# Designing a minibinder against a Fodinibius BamD-like protein

The starting design is a 94-residue helical minibinder that lays its second and third helices against a largely helical surface. Its target is an outer membrane lipoprotein BamD-like domain-containing protein from Fodinibius, possibly just one domain of it. Nothing here is measured experimentally: structures and binding effects are all computational predictions.

Target sequence: MNNPETTILFLITGLITACGSHEAMPILQKARMKVVNKQYLEAIFTAEKIVEHYPGTAFEESARKIIYLINKHHLDEEYTVTV

Starting binder: SKKKLLKLIEELEGAESEEDAEDTMEKIVREVQKKAKKIDSKKEKKRIMREFVRLIRELRRVIARADKESPSQYERKLRKVLRKLKRFIRKIFN

Folding the sequences together gives this model.
């Protein structure tokens, strides 16, 4: 039962749970909605806002992992774009 | 369609908030992805989408720094990126 979308959603949901009232919360919720709706490129661009706005944080590290997983599993690796 | 995309780019130039600009940008992303799905060549699709992603990232950086720059600097940088995006759109639609 190895479902990449479930893995990605689990990671985003975990970040939302850990986020509390942090200003990254609306961005994470939007990224999760994009993944649920299968809007994978938009989800990557939403997660990249975290990388750009919160460098040097655990949010950045997790956002980069989410971006990597979406590229790998849903964008056919042919669209793979390094941040 | 090409006309819809070019109109969305003009709407982006007139956007009054970062949120409105991002919403318009997401519509542009969706339309370009629709066009890319119709491209038979996997290699050509990859080349086109990589170029598009680079342009969108450049655009996002300009928008994200709008409050850190003078209005004239922001407008100049925005126009430069939007010209690149218009040229890209015209190229992929012929």
């Amino acid at each position: 039962m190895n479902n990449p979308e479930t893995t990605i959603l689990f990671l985003i949901t975990g970040l939302i749970t850990a986020c509390g009232s942090h200003e990254a919360m609306p961005i994470l919720q939007k990224a999760r909605m994009k993944v649920v709706n299968k809007q994978y490129l938009e989800a990557i661009f939403t997660a990249e806002k975290i990388v750009e706005h919160y460098p040097g944080t655990a949010f950045e590290e997790s956002a980069r992992k989410i971006i990597y997983l979406i590229n790998k599993h849903h964008l056919d690796e042919e669209y793979t774009v390094t941040v | 369609s090409k006309k819809k995309l070019l109109k969305l780019i003009e709407e982006l130039e007139g956007a009054e908030s970062e949120e409105d600009a991002e919403d318009t940008m997401e519509k542009i992303v969706r339309e370009v992805q629709k066009k890319a799905k119709k491209i038979d060549s996997k290699k050509e699709k990859k080349r086109i989408m990589r170029e598009f992603v680079r342009l969108i990232r450049e655009l996002r950086r300009v928008i994200a720094r709008a409050d850190k720059e003078s209005p004239s600097q922001y407008e100049r940088k925005l126009r430069k990126v939007l010209r690149k995006l218009k040229r890209f759109i015209r190229k992929i639609f012929n």

The binder's V29, V53 and I56 gather around target F45, while V29 and Q33 touch target L41. Salt bridges surround this hydrophobic patch. On helix 2, E22 pairs with target K49, E26 with target K30 and K34, and R30 with target E42. On helix 3, R57 pairs with target E48, and R60 with target E48 and E52.

Every edit is to the binder. Each mutant is built on the current lead, the best design so far, and compared with it.

## The charged rim and its outskirts

Once E to D at position 22 and R to M at position 60 are introduced, predicted binding is about the same. D22 keeps the salt bridge to target K49. M60 gives up arginine's salt bridges and its hydrogen bond to the backbone of target F45, resting instead against target F45, E48 and K49. The pose shifts and binder E18 reaches target H53, so new contacts may offset the losses. The starting design remains the current lead.

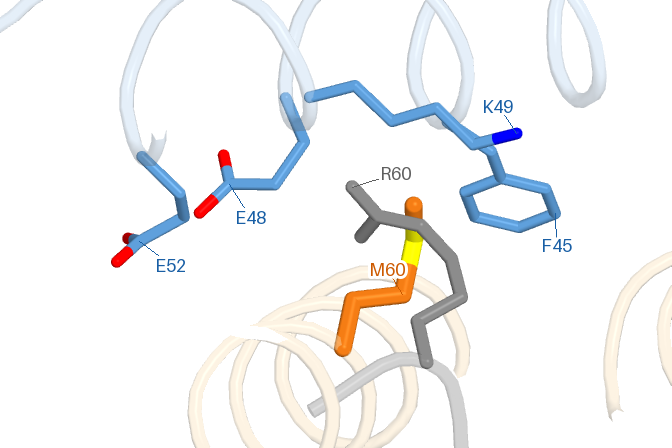
R to M at position 60 near target F45, E48, K49 and E52, with the old side chain gray, the new one orange and target residues blue. These views use one predicted model apiece and draw its polar contacts as dashes; a bond that most other predictions lack is treated as absent in the text.

The complex with R to T at position 50 and R to D at position 60 is predicted to be far weaker than the current lead's, with no reliable pose. R50 only grazes target E78 and T80. The likelier culprit is D60, which would put a negative charge beside target E48 and E52.

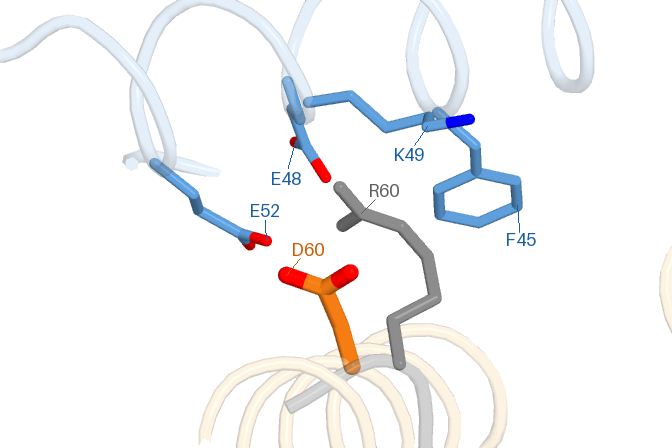
R to D at position 60, overlaid on the earlier pose near target F45, E48, K49 and E52.

What E to W at position 19 and K to E at position 42 do to predicted binding is weaken it, leaving the pose uncertain. E19 has no steady target contact and K42 only brushes target E78. An acid there might repel E78, but the contacts explain little.

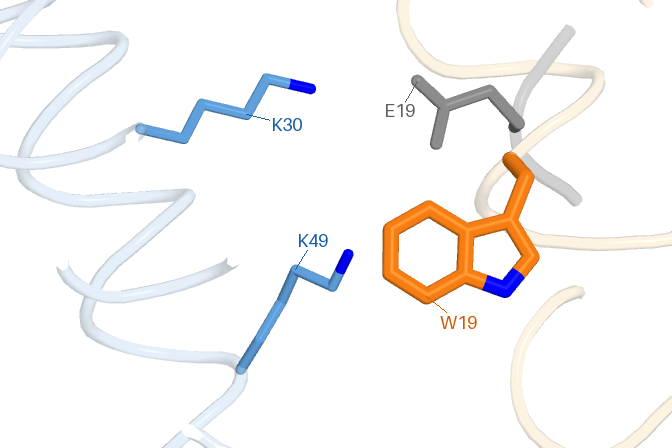
E to W at position 19, overlaid on the earlier pose near target K30 and K49.

The binder with E to D at position 26 and R to Q at position 57 is predicted to fall far short of the current lead, and cannot be placed confidently. The shorter aspartate may struggle to reach target K30 and K34. Glutamine cannot form a salt bridge with target E48, and may also miss arginine's hydrogen bond to the backbone of target T82.

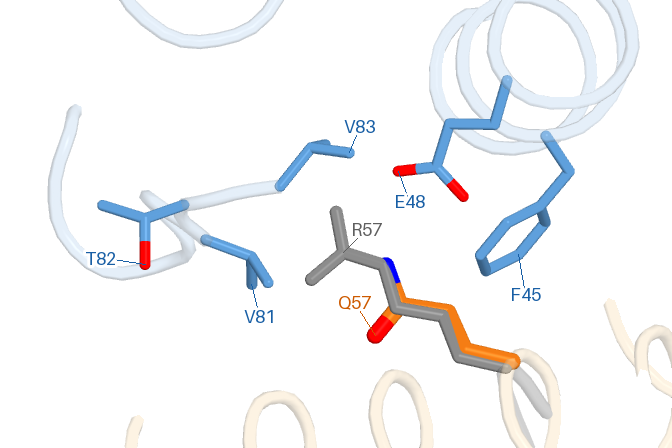
R to Q at position 57, overlaid on the earlier pose near target F45, E48, V81, T82 and V83.

With K to H at position 42 and R to K at position 50, the binder becomes weaker in the prediction and has no dependable pose. Both original residues only skim the stretch around target E78, so the contacts give no clear reason.

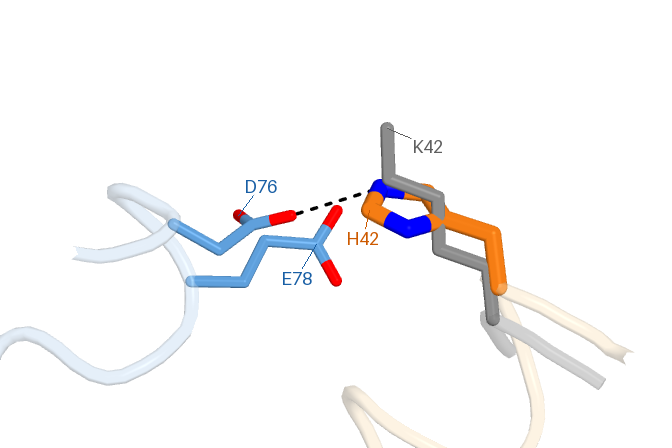
K to H at position 42 near target D76 and E78.

The complex carrying E to I at position 22 and R to E at position 30 is computed to bind far less tightly, with no settled pose. Isoleucine cannot pair with target K49, and E30 would face target E42 with a like charge. Either change could be responsible.

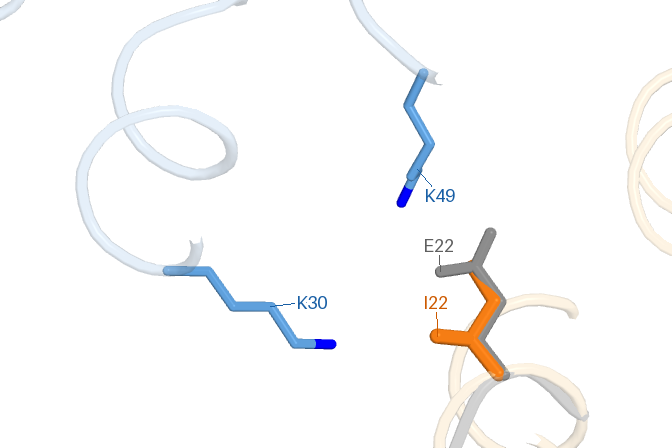
E to I at position 22, overlaid on the earlier pose near target K30 and K49.

The predicted effect of R to E at position 57 and R to N at position 60 is a large loss of binding, and no trustworthy pose emerges. The arginines that meet target E48 and E52 become an acid and a short amide, plausibly turning attraction into repulsion.

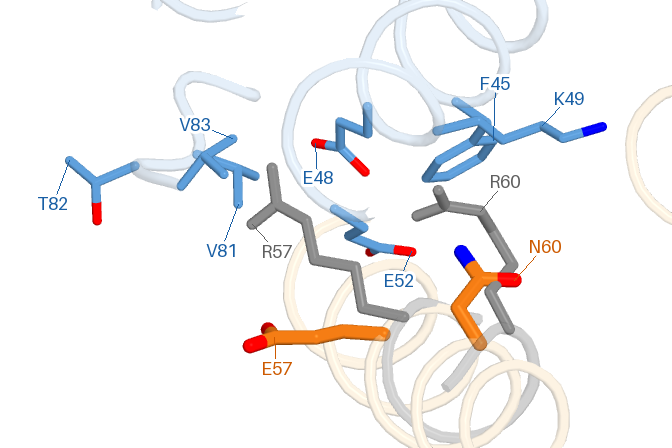
R to E at position 57 and R to N at position 60, overlaid on the earlier pose near target F45, E48, K49, E52 and V81 to V83.

## The hydrophobic patch and the surfaces around it

The binder with V to F at position 29 and K to R at position 42 is expected to underperform the current lead, and its placement is uncertain. V29 nestles among target L41, E42 and F45, where a ring may be too bulky. The edit at the peripheral position 42 keeps the charge, though it could also contribute.

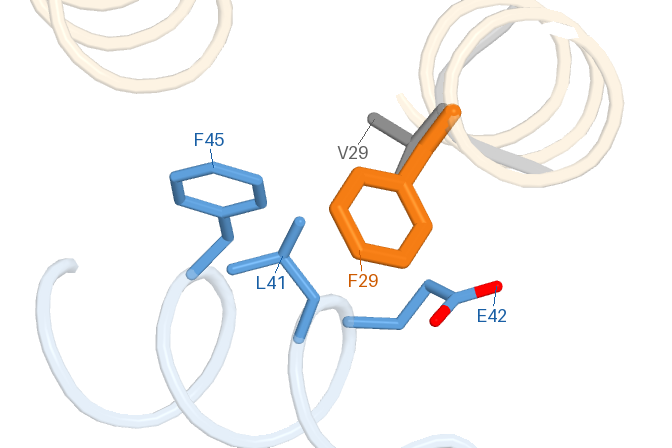
V to F at position 29, overlaid on the earlier pose near target L41, E42 and F45.

Once R to K at position 30 and A to S at position 64 are introduced, the binder is predicted to be far tighter. K30 lies against target E42 without arginine's salt bridge, and S64 just reaches target E52, where alanine had no steady contact. The pose shifts, bringing binder M25 onto target F45. Salt bridges from E22 to target K49 and E26 to target K34 disappear, and binder E18 and E22 end up near the like-charged target E52. Better seating on the hydrophobic patch may outweigh those costs, but neither edit can be credited alone. This mutant becomes the current lead.

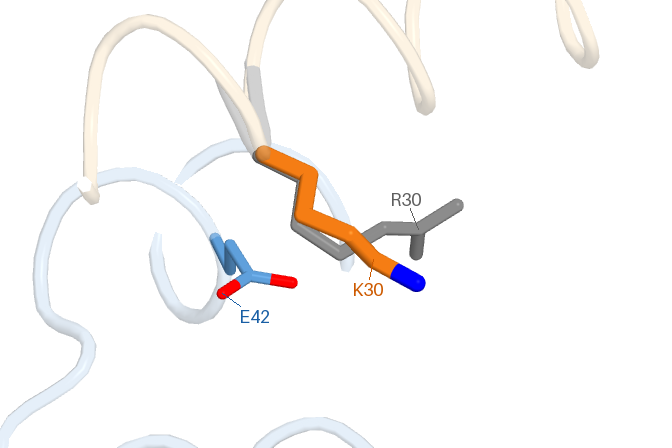
R to K at position 30 beside target E42, with the old binder overlaid on the new pose.

The complex with K to R at position 3 and E to Q at position 75 binds more tightly in the model. These sites, on helices 1 and 4, have no steady target contact before or after. Elsewhere, E22 gains a hydrogen bond to target H53 and K46 meets target D76, so the benefit is presumably indirect. Both edits carry forward.

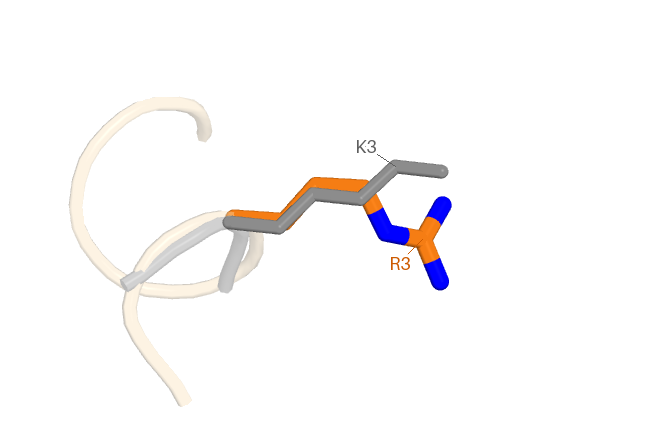
K to R at position 3, with no target residue close enough to draw.

What V to L at position 29 and F to Y at position 52 do to predicted binding is weaken it sharply, with no convincing pose. V29 and F52 both sit against target L41. Leucine may crowd that spot, while tyrosine brings a hydroxyl to a greasy contact.

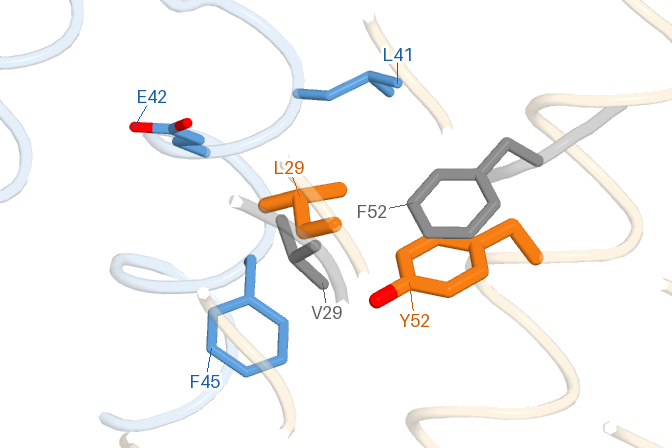
V to L at position 29 and F to Y at position 52 near target L41, E42 and F45.

The binder with Q to I at position 33 and M to L at position 49 is predicted to trail the current lead badly, and its pose is unresolved. Q33 now hydrogen bonds to the backbone of target Y40, L41 and E42, which an isoleucine side chain cannot do. Branched leucine may also fit less well than flexible methionine against target L41 and L75.

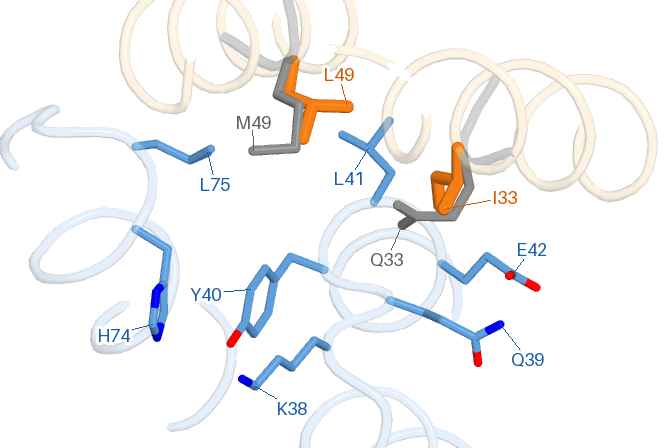
Q to I at position 33 and M to L at position 49, overlaid on the earlier pose near target K38 to E42, H74 and L75.

## Around target E48, E52 and H53

With E to D at position 18 and R to L at position 57, predicted binding becomes far weaker, and no pose is well supported. D18 keeps the negative charge that sits near target E52, while L57 cannot form a salt bridge to target E48. Along with the glutamine and glutamate mutants, this suggests position 57 needs its positive charge, although each had a companion edit.

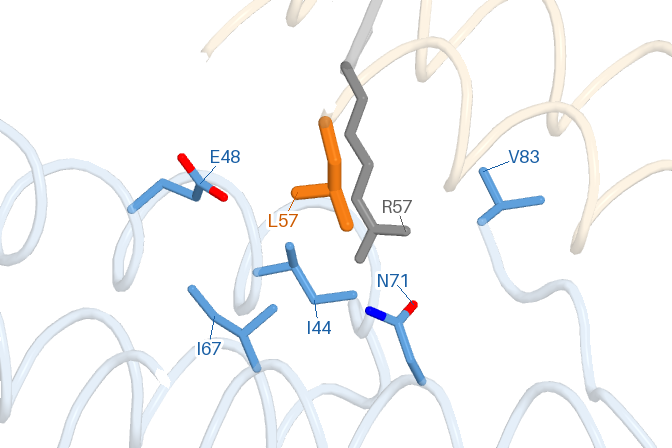
R to L at position 57 near target I44, E48, I67, N71 and V83.

The complex with E to K at position 18 and K to E at position 27 is predicted to be tighter than the current lead's. Neither new residue contacts the target steadily, but K18 removes an acid from beside target E52, which probably relieves repulsion. Binder R50 gains a salt bridge to target E77 and E22 settles against target K49, while K46 leaves target D76 and R60 leaves target F45. Both edits join the current lead.

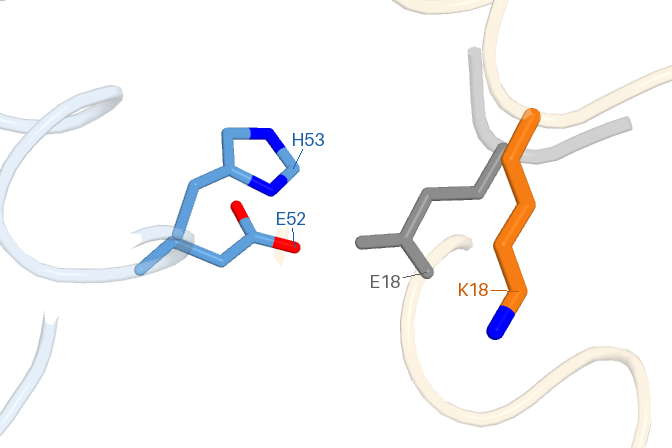
E to K at position 18 near target E52 and H53.

The computed effect of E to S at position 22 and R to I at position 60 is much weaker binding. S22 hydrogen bonds to target K49 but loses glutamate's bond to target H53. I60 touches target F45, E48 and E52, without the salt bridge to E52. E26 also loses its pairing with target K49, and Q33 its bond to the backbone of target E42. Since methionine at 60 is tolerated alongside D22 in the starting design, the lost arginine may not be the whole explanation.

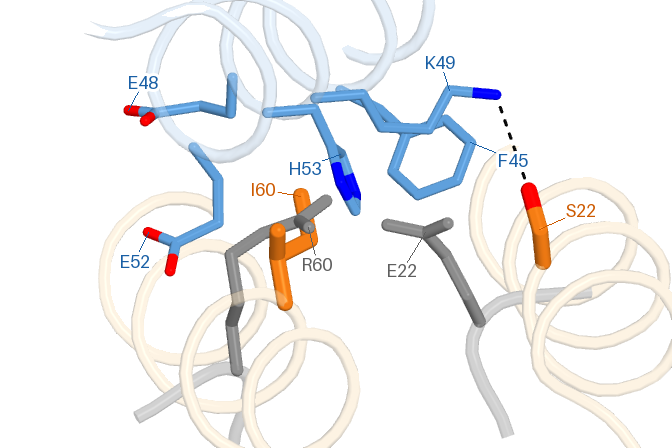
R to I at position 60 and E to S at position 22 near target F45, E48, K49, E52 and H53.

## Helix 2 and the outer surface

The binder with S to G at position 1 and T to V at position 24 roughly matches the current lead in predicted binding. Neither site engages the target before or after, which fits the result. The edits are not kept.

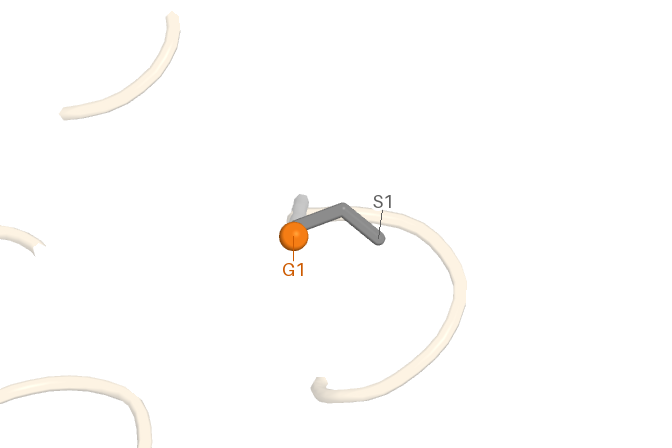
S to G at position 1, with no target residue close enough to draw.

Once Q to M at position 33 and K to Y at position 37 are introduced, the binder is predicted to be much weaker. M33 still touches target Q39 and L41, but the hydrogen bonds to the target backbone vanish. Y37 loses lysine's faint contact with target N37 to Q39. As with isoleucine at 33, the missing amide is the likeliest cause.

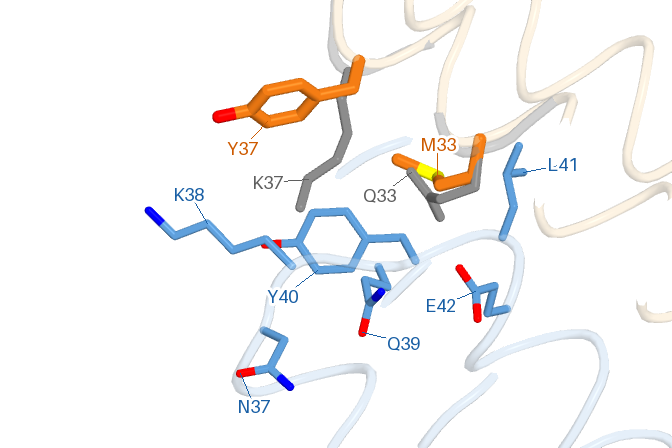
Q to M at position 33 and K to Y at position 37 near target N37 to E42.

The complex with E to K at position 26 and V to L at position 29 is modelled as far less tight, with no reliable pose. E26 pairs with target K30 and K49, both of which should repel a lysine. Leucine again enlarges the side chain facing target L41, E42 and F45.

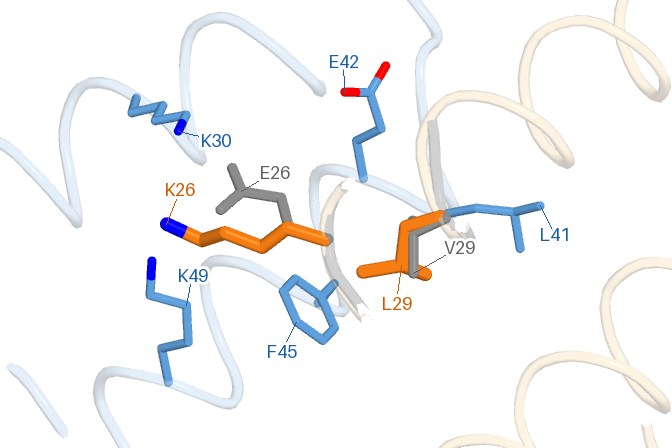
V to L at position 29 and E to K at position 26, overlaid on the earlier pose near target K30, L41, E42, F45 and K49.

What E to K at position 22 and I to L at position 56 do to expected binding is cut it severely, leaving the pose in doubt. K22 would remove an acid near target E52, but would face target K49 and could lose the bond to target H53. Leucine may also fit target F45 less well than I56 does.

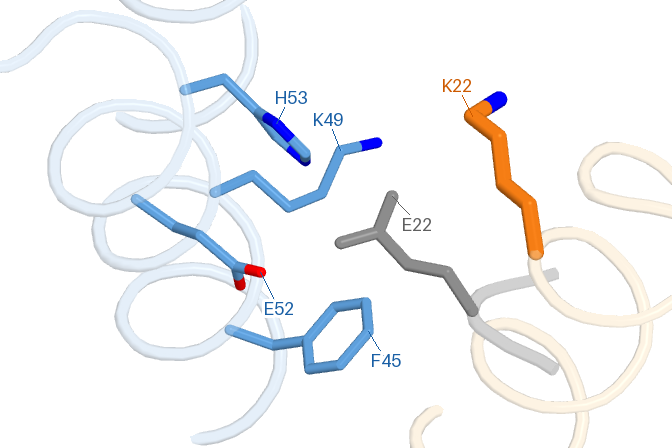
E to K at position 22, overlaid on the earlier pose near target F45, K49, E52 and H53.

## What this target wants from a binder

The best design carries R3, K18, E27, K30, S64 and Q75. It is predicted to bind far better than the start, with a confidently modelled interface.

Final binder: SKRKLLKLIEELEGAESKEDAEDTMEEIVKEVQKKAKKIDSKKEKKRIMREFVRLIRELRRVISRADKESPSQYQRKLRKVLRKLKRFIRKIFN

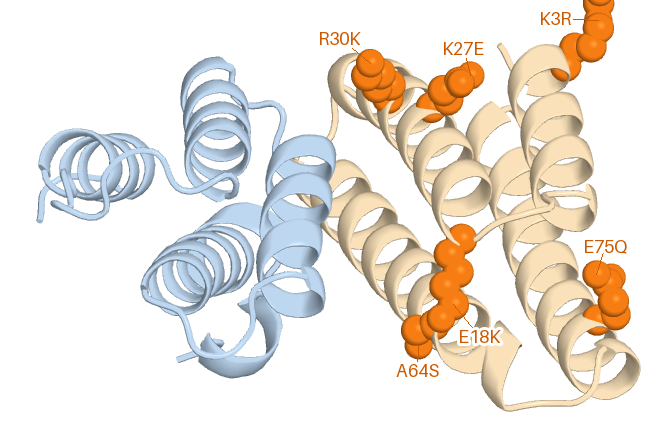
The whole final complex, target pale blue and binder pale orange, with side chains that differ from the start as orange spheres.

Because the edits come in pairs, preferences at single positions are inferences. The predictions favor a close-fitting hydrophobic center: binder M25, V29 and I56 on target F45, V29, M49 and F52 on target L41, and V53 on target I44. Position 29 appears to suit valine better than anything larger tried. Next to it, position 33 favors glutamine, whose amide can bond to the target backbone.

Around that center, the predictions favor glutamate at 26 for target K30 and K49, and an acid at 22 near target K49 and H53. Arginines at 50, 57 and 60 meet target E77, E48 and E52 respectively, with some latitude at 60. Lysine at 30 with serine at 64 accompanies the largest predicted gain, and removing the acid at 18 appears to help.

The predictions argue against acids at 30, 57 or 60, lysine at 22 or 26, hydrophobic replacements at 33, and extra bulk at 29.